Designing a minibinder against a DUF4440 domain-containing protein

The target is a DUF4440 domain-containing protein from Bacillaceae.

Target sequence: MDEQLQVKETILQLERSLLEDDTRLSTDAVGNLLTEDFLEHGSSGQSFSKVDIVTNGLDSVDLNIRDFDVRILSEDTVLATFRTCDAASGREQLRSSIWRYQPGGWRMLFHQGTPAE

Starting binder: SLEANDEFAGETIEEAFRRFLRELRRLIAKLVAAIRNGSSRAEVLLRARNVVQHTKLYIKRMAKRLQ

Predicted starting complex, target first:
């Protein structure tokens, strides 16, 4: 089995889970998928920590993933790149995430969104 | 994919309310479908929890905007 393909499928499912209502609307579920030092650079130019994400909560969204790919950076670190499309508005964003393997599984270390057009 | 509420930071109060309603309708549709399809008790309760949590988060955000 291609290691790249196995990692790609695993990380894709985790990225999809972070778009699902069941995860986004559960503070515990979101927190369990983030490293303690998680950082997001938002598309507005603001940054957010794990504490910010958990404290503020995540809105329900209806986004589809396209062009998903991964790059294995090390045995415990993966870069994911993809595009999301908002089903209602058609707005697209380019996204990158860094995932770190830790005891208990993969957790997101970093996320950045950039408006696409 | 993780997205802080940052993506919607520039919305007017009316735009935020319309988006809230759109997503609420989608969540309610999933709850109704689960009931109609005879889904498990756990599935139905999860769909109901999503409706409640979505509403709570909206109220919290709006309360902060009105301070």
């Amino acid at each position: 089995m291609d290691e790249q393909l196995q990692v790609k499928e695993t990380i894709l499912q985790l990225e999809r889970s972070l778009l699902e209502d069941d995860t986004r609307l559960s503070t515990d579920a979101v927190g369990n998928l983030l490293t303690e030092d998680f950082l997001e650079h938002g598309s507005s130019g603001q940054s957010f920590s794990k504490v910010d994400i958990v404290t503020n909560g995540l809105d329900s969204v209806d986004l589809n993933i396209r062009d998903f790919d991964v790059r294995i950076l090390s045995e415990d670190t993966v870069l994911a790149t993809f595009r999301t499309c908002d089903a209602a508005s058609g707005r697209e964003q380019l996204r990158s995430s860094i995932w770190r393997y830790q005891p208990g599984g993969w957790r997101m270390l970093f996320h950045q969104g950039t408006p696409a057009e | 994919s993780l997205e802080a509420n940052d993506e919607f930071a520039g919305e007017t109060i009316e735009e935020a309310f319309r988006r809230f309603l759109r997503e609420l309708r989608r969540l309610i549709a999933k709850l109704v479908a689960a009931i109609r399809n005879g889904s498990s008790r756990a599935e139905v309760l999860l769909r109901a929890r999503n409706v409640v949590q979505h509403t709570k988060l909206y109220i919290k955000r709006m309360a902060k905007r009105l301070q």

Every structure and binding effect described here is a computed prediction, and nothing has been measured.

1. The swaps A4V and R49E together rank worse than the starting design. Binder Ala4 only grazes target Leu58, whereas Val4 lies against target Glu40, Phe48, Ile53 and Leu58. In the binder's third helix, however, Arg49 hydrogen-bonds to the backbone of target Leu25, and Glu49 finds no lasting partner. That loss may outweigh the added packing, and the start remains the running best.

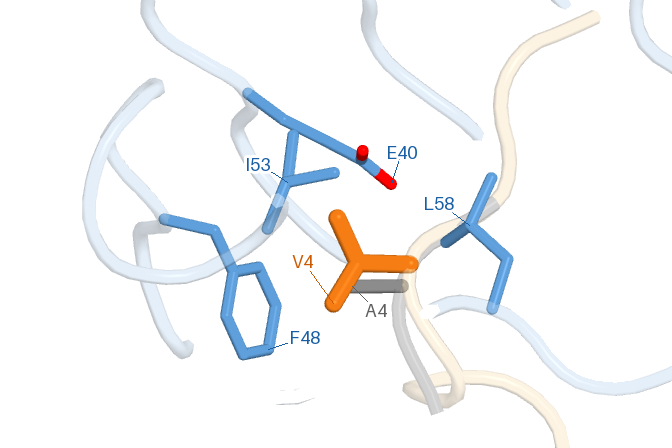
The A4V swap, with the old side chain in gray, the new one in orange, and target Glu40, Phe48, Ile53 and Leu58 in blue. Each close-up shows one of several predicted models, with close polar atoms joined by dashes; the text counts only contacts that most of the models share.

2. With E23L and L57N, predicted affinity is higher. Both original side chains merely brush the target. In the binder's second helix, Leu23 now rests on target Ser60, while Asn57 in the third meets target Gly57 and hydrogen-bonds to the backbone of target Leu58. An amide suits exposed loop backbone, and removing a glutamate near target Asp62 may also help. Both swaps are carried forward.

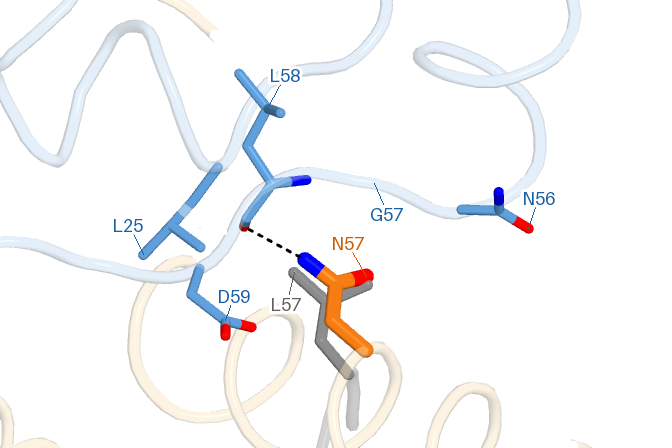
L57N beside target Leu25 and the stretch from Asn56 to Asp59.

3. Combining N5L with R26Y is predicted to be deleterious. Binder Asn5, in the first helix, hydrogen-bonds to the backbone of target Gly57 and Asp59; leucine instead touches target Phe48 and Asn56. Binder Arg26, in the second helix, forms salt bridges with target Asp21 and Asp62 and hydrogen bonds with target Ser60 and Val61. Tyrosine keeps none of these, and binder Lys30 also loses its bridge to target Asp21. Either swap could be responsible.

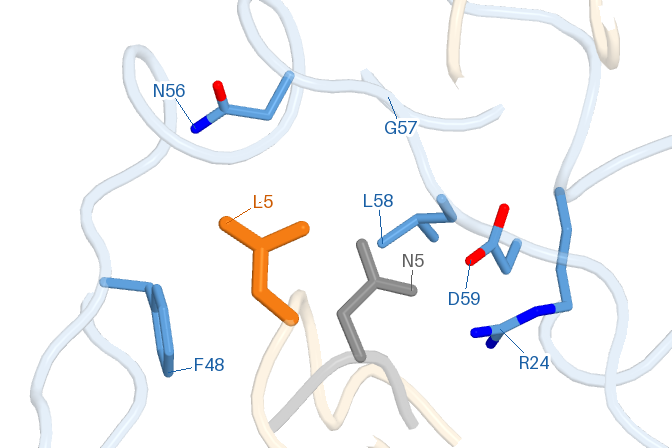
N5L with target Phe48, Asn56, Gly57 and Asp59.

4. The design carrying N5E and N50A ranks far worse. Binder Glu5 abandons the asparagine's partners for target Gly42, Ser44 and Phe48, the patch used by binder Asp6, so crowding of negative charges is plausible. In the third helix, binder Ala50 cannot make Asn50's hydrogen bond to target Asp22. The binder also shifts on the target, making the cause hard to localize.

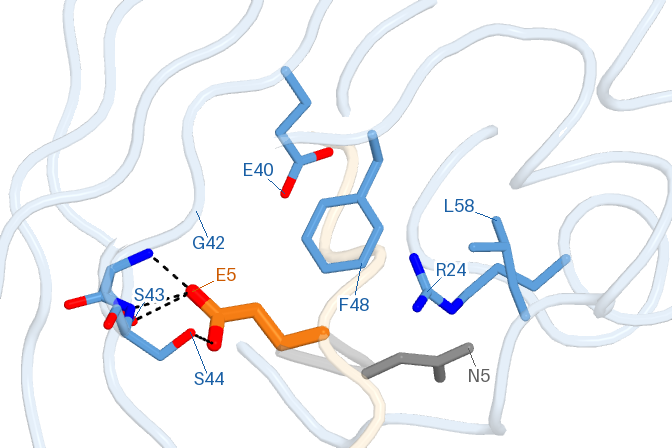
N5E with target Gly42, Ser43, Ser44 and Phe48.

5. L27V plus R47H is predicted to be neutral. Binder Leu27 sits against target Asp21 and Leu25, while the shorter valine hardly reaches the surface. Binder His47 gives up Arg47's salt bridge to target Asp22. These contacts may be dispensable, or an accompanying rearrangement at the binder's N-terminus may compensate. Neither swap is kept.

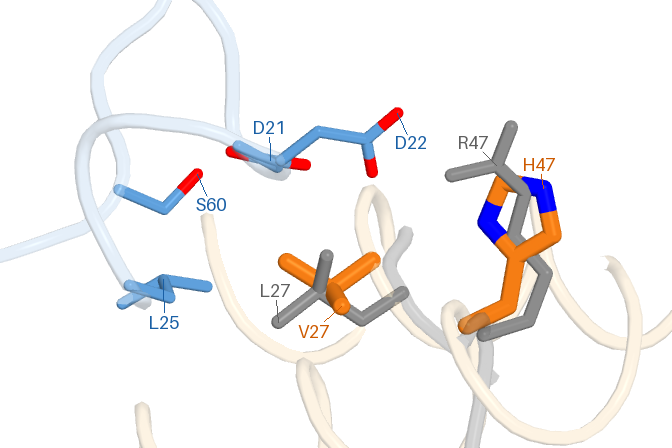
L27V and R47H near target Asp21, Asp22, Leu25 and Ser60.

6. On its own, N50H ranks about level with the running best. Binder Asn50 hydrogen-bonds to target Asp22 and touches target Leu25; the histidine ring loses that bond but lies across target Asp21, Asp22 and Leu25. This looks like an even trade of polar contact for packing, and the asparagine stays.

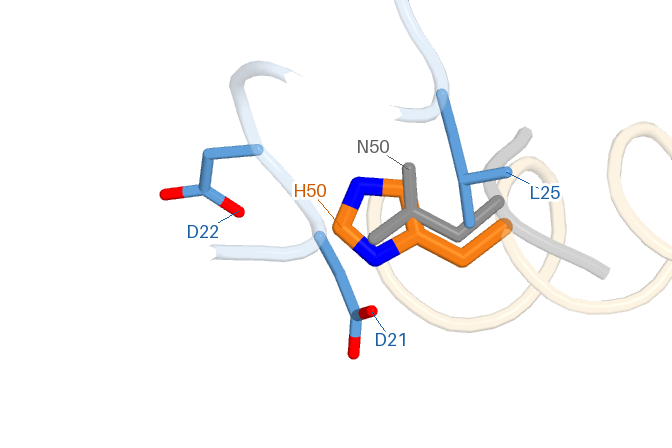
N50H against target Asp21, Asp22 and Leu25.

7. The pair E7D and F8N, in the binder's first helix, is predicted to be beneficial. Binder Asp7 keeps the salt bridge to target Arg95, contacts target Gln93 and avoids Glu7's close approach to the like-charged target Asp86. Binder Asn8 exchanges Phe8's contact with target Val61 for a hydrogen bond to target Arg91. Short polar groups seem to suit this arginine-bearing strand, though the two contributions cannot be separated. Both join the running best.

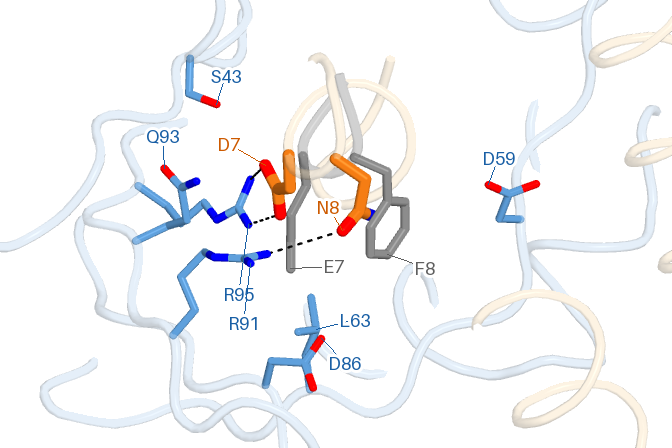
E7D and F8N with target Asp86, Arg91, Gln93 and Arg95.

8. Predicted affinity is lower with N5F and A9H. Binder Phe5 reaches target Phe48, Ile53, Asn56 and Gly57, and His9, in a binder loop, meets target Ser44 more fully than alanine does. The price is Asn5's hydrogen bonding to the target backbone, along with binder Asp7's contact with target Gln93. The extra bulk apparently does not repay those losses.

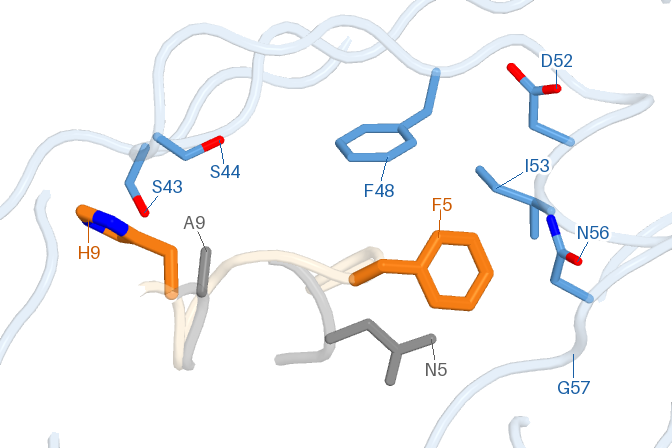
N5F and A9H among target Ser44, Phe48, Ile53, Asn56 and Gly57.

9. R26L with K30H ranks worse. Binder Arg26 and Lys30, a helical turn apart, both pair with target Asp21, and the arginine also engages target Ser60 through Asp62. Leucine only skims target Asp62, and histidine makes no persistent contact. The likely cost is leaving this acidic patch without a positive partner.

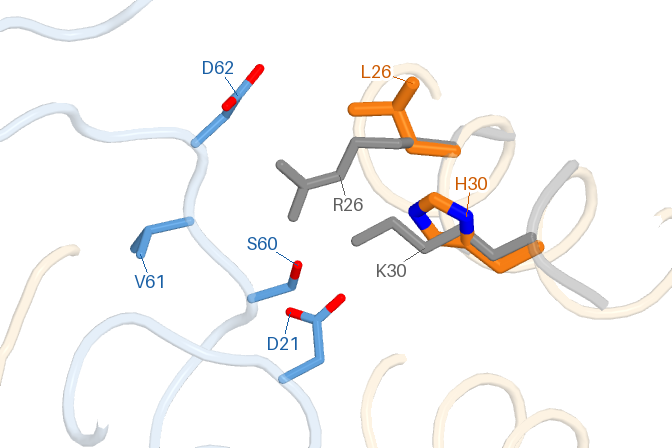
R26L and K30H with target Asp21, Ser60, Val61 and Asp62.

10. N50H returns on the updated running best and is again predicted to be neutral. Binder His50 covers the same target residues as Asn50, without the hydrogen bond to target Asp22. Nearby, binder His54 gains a hydrogen bond to target Ser60 while binder Arg26 loses its own, along with its bridge to target Asp21. The changes seem to cancel, and the swap is not kept.

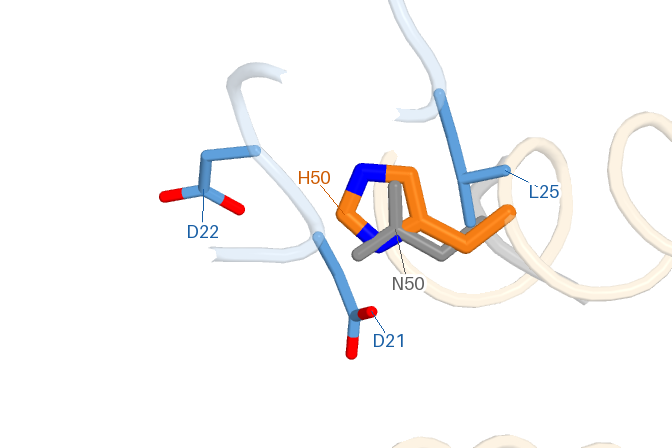
N50H alongside target Asp21, Asp22 and Leu25.

11. L2F leaves predicted affinity essentially unchanged. Leu2, in the binder's N-terminal loop, occupies a largely hydrophobic pocket formed by target Leu18, Phe38, Leu58, Met108 and His111. Phenylalanine keeps those contacts and adds target Leu34. The pocket appears to accept a larger nonpolar group without rewarding it, so leucine remains.

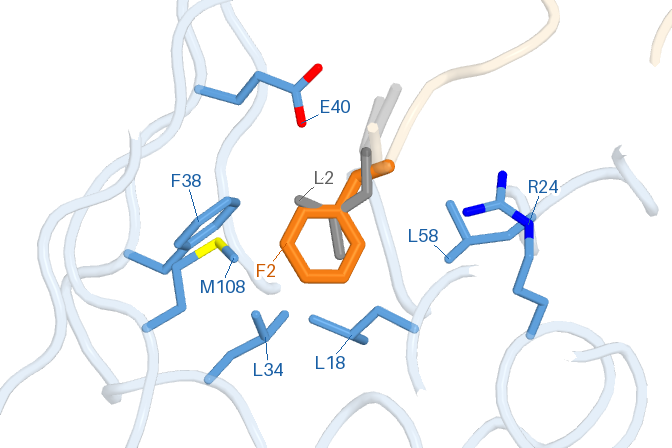
L2F among target Leu18, Leu34, Phe38, Leu58 and Met108.

12. D6A and R22K together are predicted to be strongly deleterious. Binder Asp6 hydrogen-bonds to the backbone of target Ser43 and Ser44 and to the latter's hydroxyl, a good setting for a carboxylate. Alanine retains only the contact with target Phe48. Binder Lys22 touches target Ala88 just as Arg22 does, so losing the aspartate is the likelier cause, although this round does not isolate it.

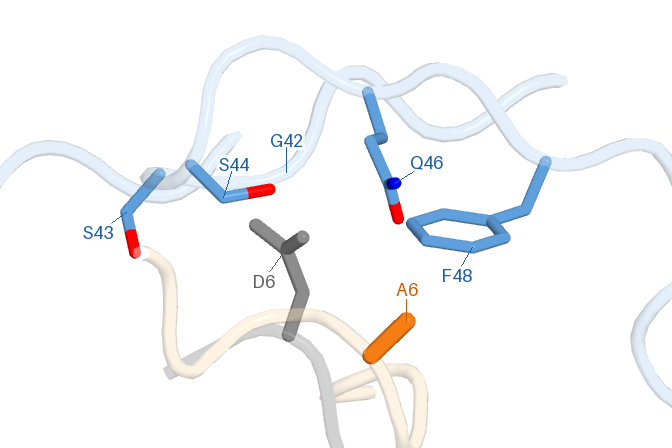
D6A beside target Gly42, Ser43, Ser44 and Phe48.

13. The single swap H54Y ranks better. In the binder's third helix, His54 contacts only target Leu25, whereas tyrosine extends from there to target Asp59 and Ser60. The larger ring probably helps by spanning a target helix and the neighboring loop. The gain comes despite a lost salt bridge between binder Arg19 and target Asp59, and the tyrosine is carried forward.

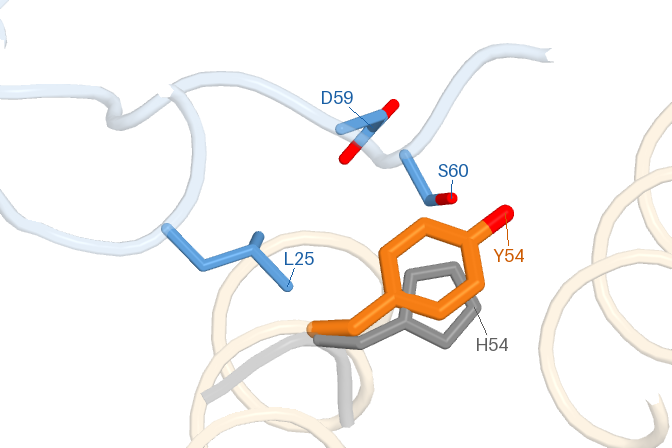
H54Y with target Leu25, Asp59 and Ser60.

14. With L2R and L23I, predicted affinity is far lower. Binder Arg2 finds a salt bridge to target Glu15 but gives up leucine's contacts with target Leu34, Phe38 and Met108. Binder Ile23 keeps target Ser60 and loses target Val61. Putting a charge in place of the hydrophobic anchor is the more plausible problem, though the isoleucine may contribute.

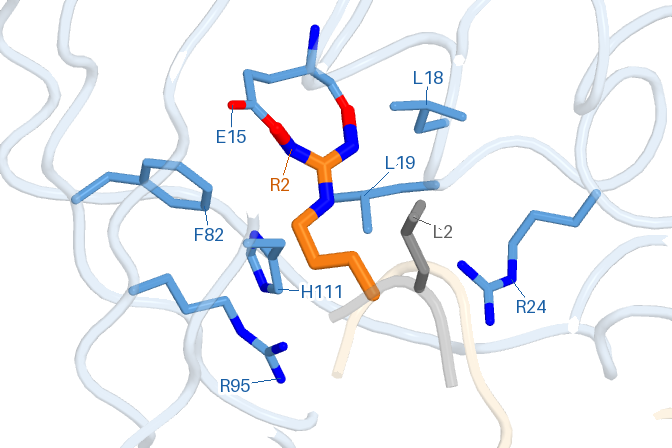
L2R with target Glu15, Leu18, Leu19, Arg95 and His111.

15. E3R combined with R26A ranks about the same as the running best. Binder Glu3 rests on target Phe48, while Arg3 pairs with target Glu15 and touches target Glu40 and His111. Binder Ala26 loses the arginine's entire polar network. Either the new salt bridge compensates, or binder Arg26 matters less than its contacts suggest. Neither swap is adopted.

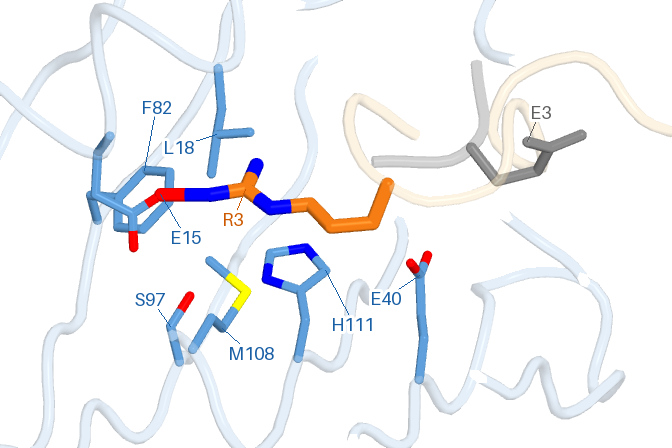
E3R near target Glu15, Glu40 and His111.

16. The design with R26Y and K30Y ranks far worse. Both swaps remove binder charges that pair with target Asp21, recalling round 9. The prediction cannot place this binder reliably, so there are no new contacts to explain the result.

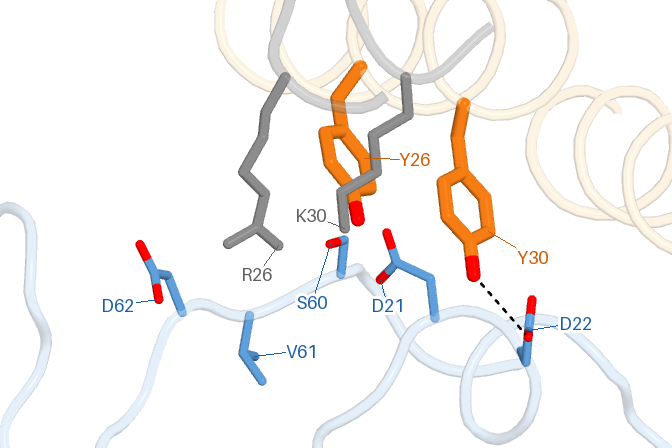
R26Y and K30Y with target Asp21, Asp22, Ser60, Val61 and Asp62.

The overall best is the design from round 13, carrying E7D, F8N, E23L, H54Y and L57N. It ranks far better than the start, and its interface is predicted with confidence.

Final binder: SLEANDDNAGETIEEAFRRFLRLLRRLIAKLVAAIRNGSSRAEVLLRARNVVQYTKNYIKRMAKRLQ

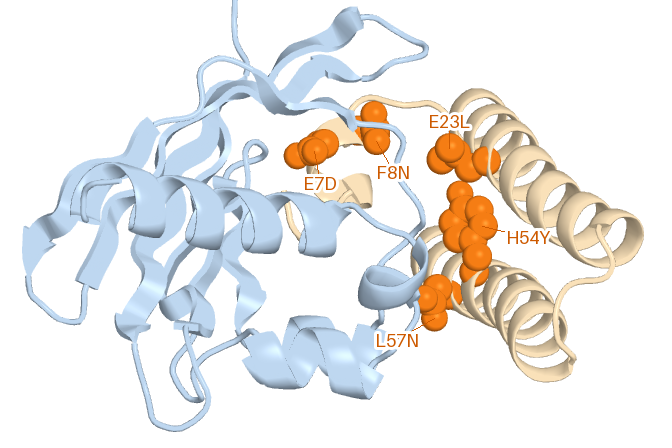
The whole final complex, with the target in pale blue, the binder in pale orange and the side chains that differ from the start as orange spheres.

Near the binder's N-terminus, the predictions favor leucine or phenylalanine at position 2, for the pocket around target Leu18, Phe38 and Met108, and aspartate at position 6, for target Ser43 and Ser44. Binder Asp7 and Asn8 are favored as a pair against target Arg91, Gln93 and Arg95. Asparagine looks preferable at binder position 5, although its replacements all come with a second swap.

Along the binder's later helices, the clearest predicted preference is tyrosine at position 54, reaching from target Leu25 to Asp59 and Ser60. Binder Leu23 and Asn57 together suit the target loop from Gly57 to Val61, supplying packing and a backbone hydrogen bond. Positive charge at binder positions 26 and 30 suits target Asp21, though alanine at 26 is tolerated alongside E3R. Binder positions 27, 47 and 50 allow some variation.

Judging from paired swaps, the predictions disfavor arginine at binder position 2, hydrophobic or acidic side chains at 5, loss of the carboxylate at 6, and removal of both positive charges at 26 and 30.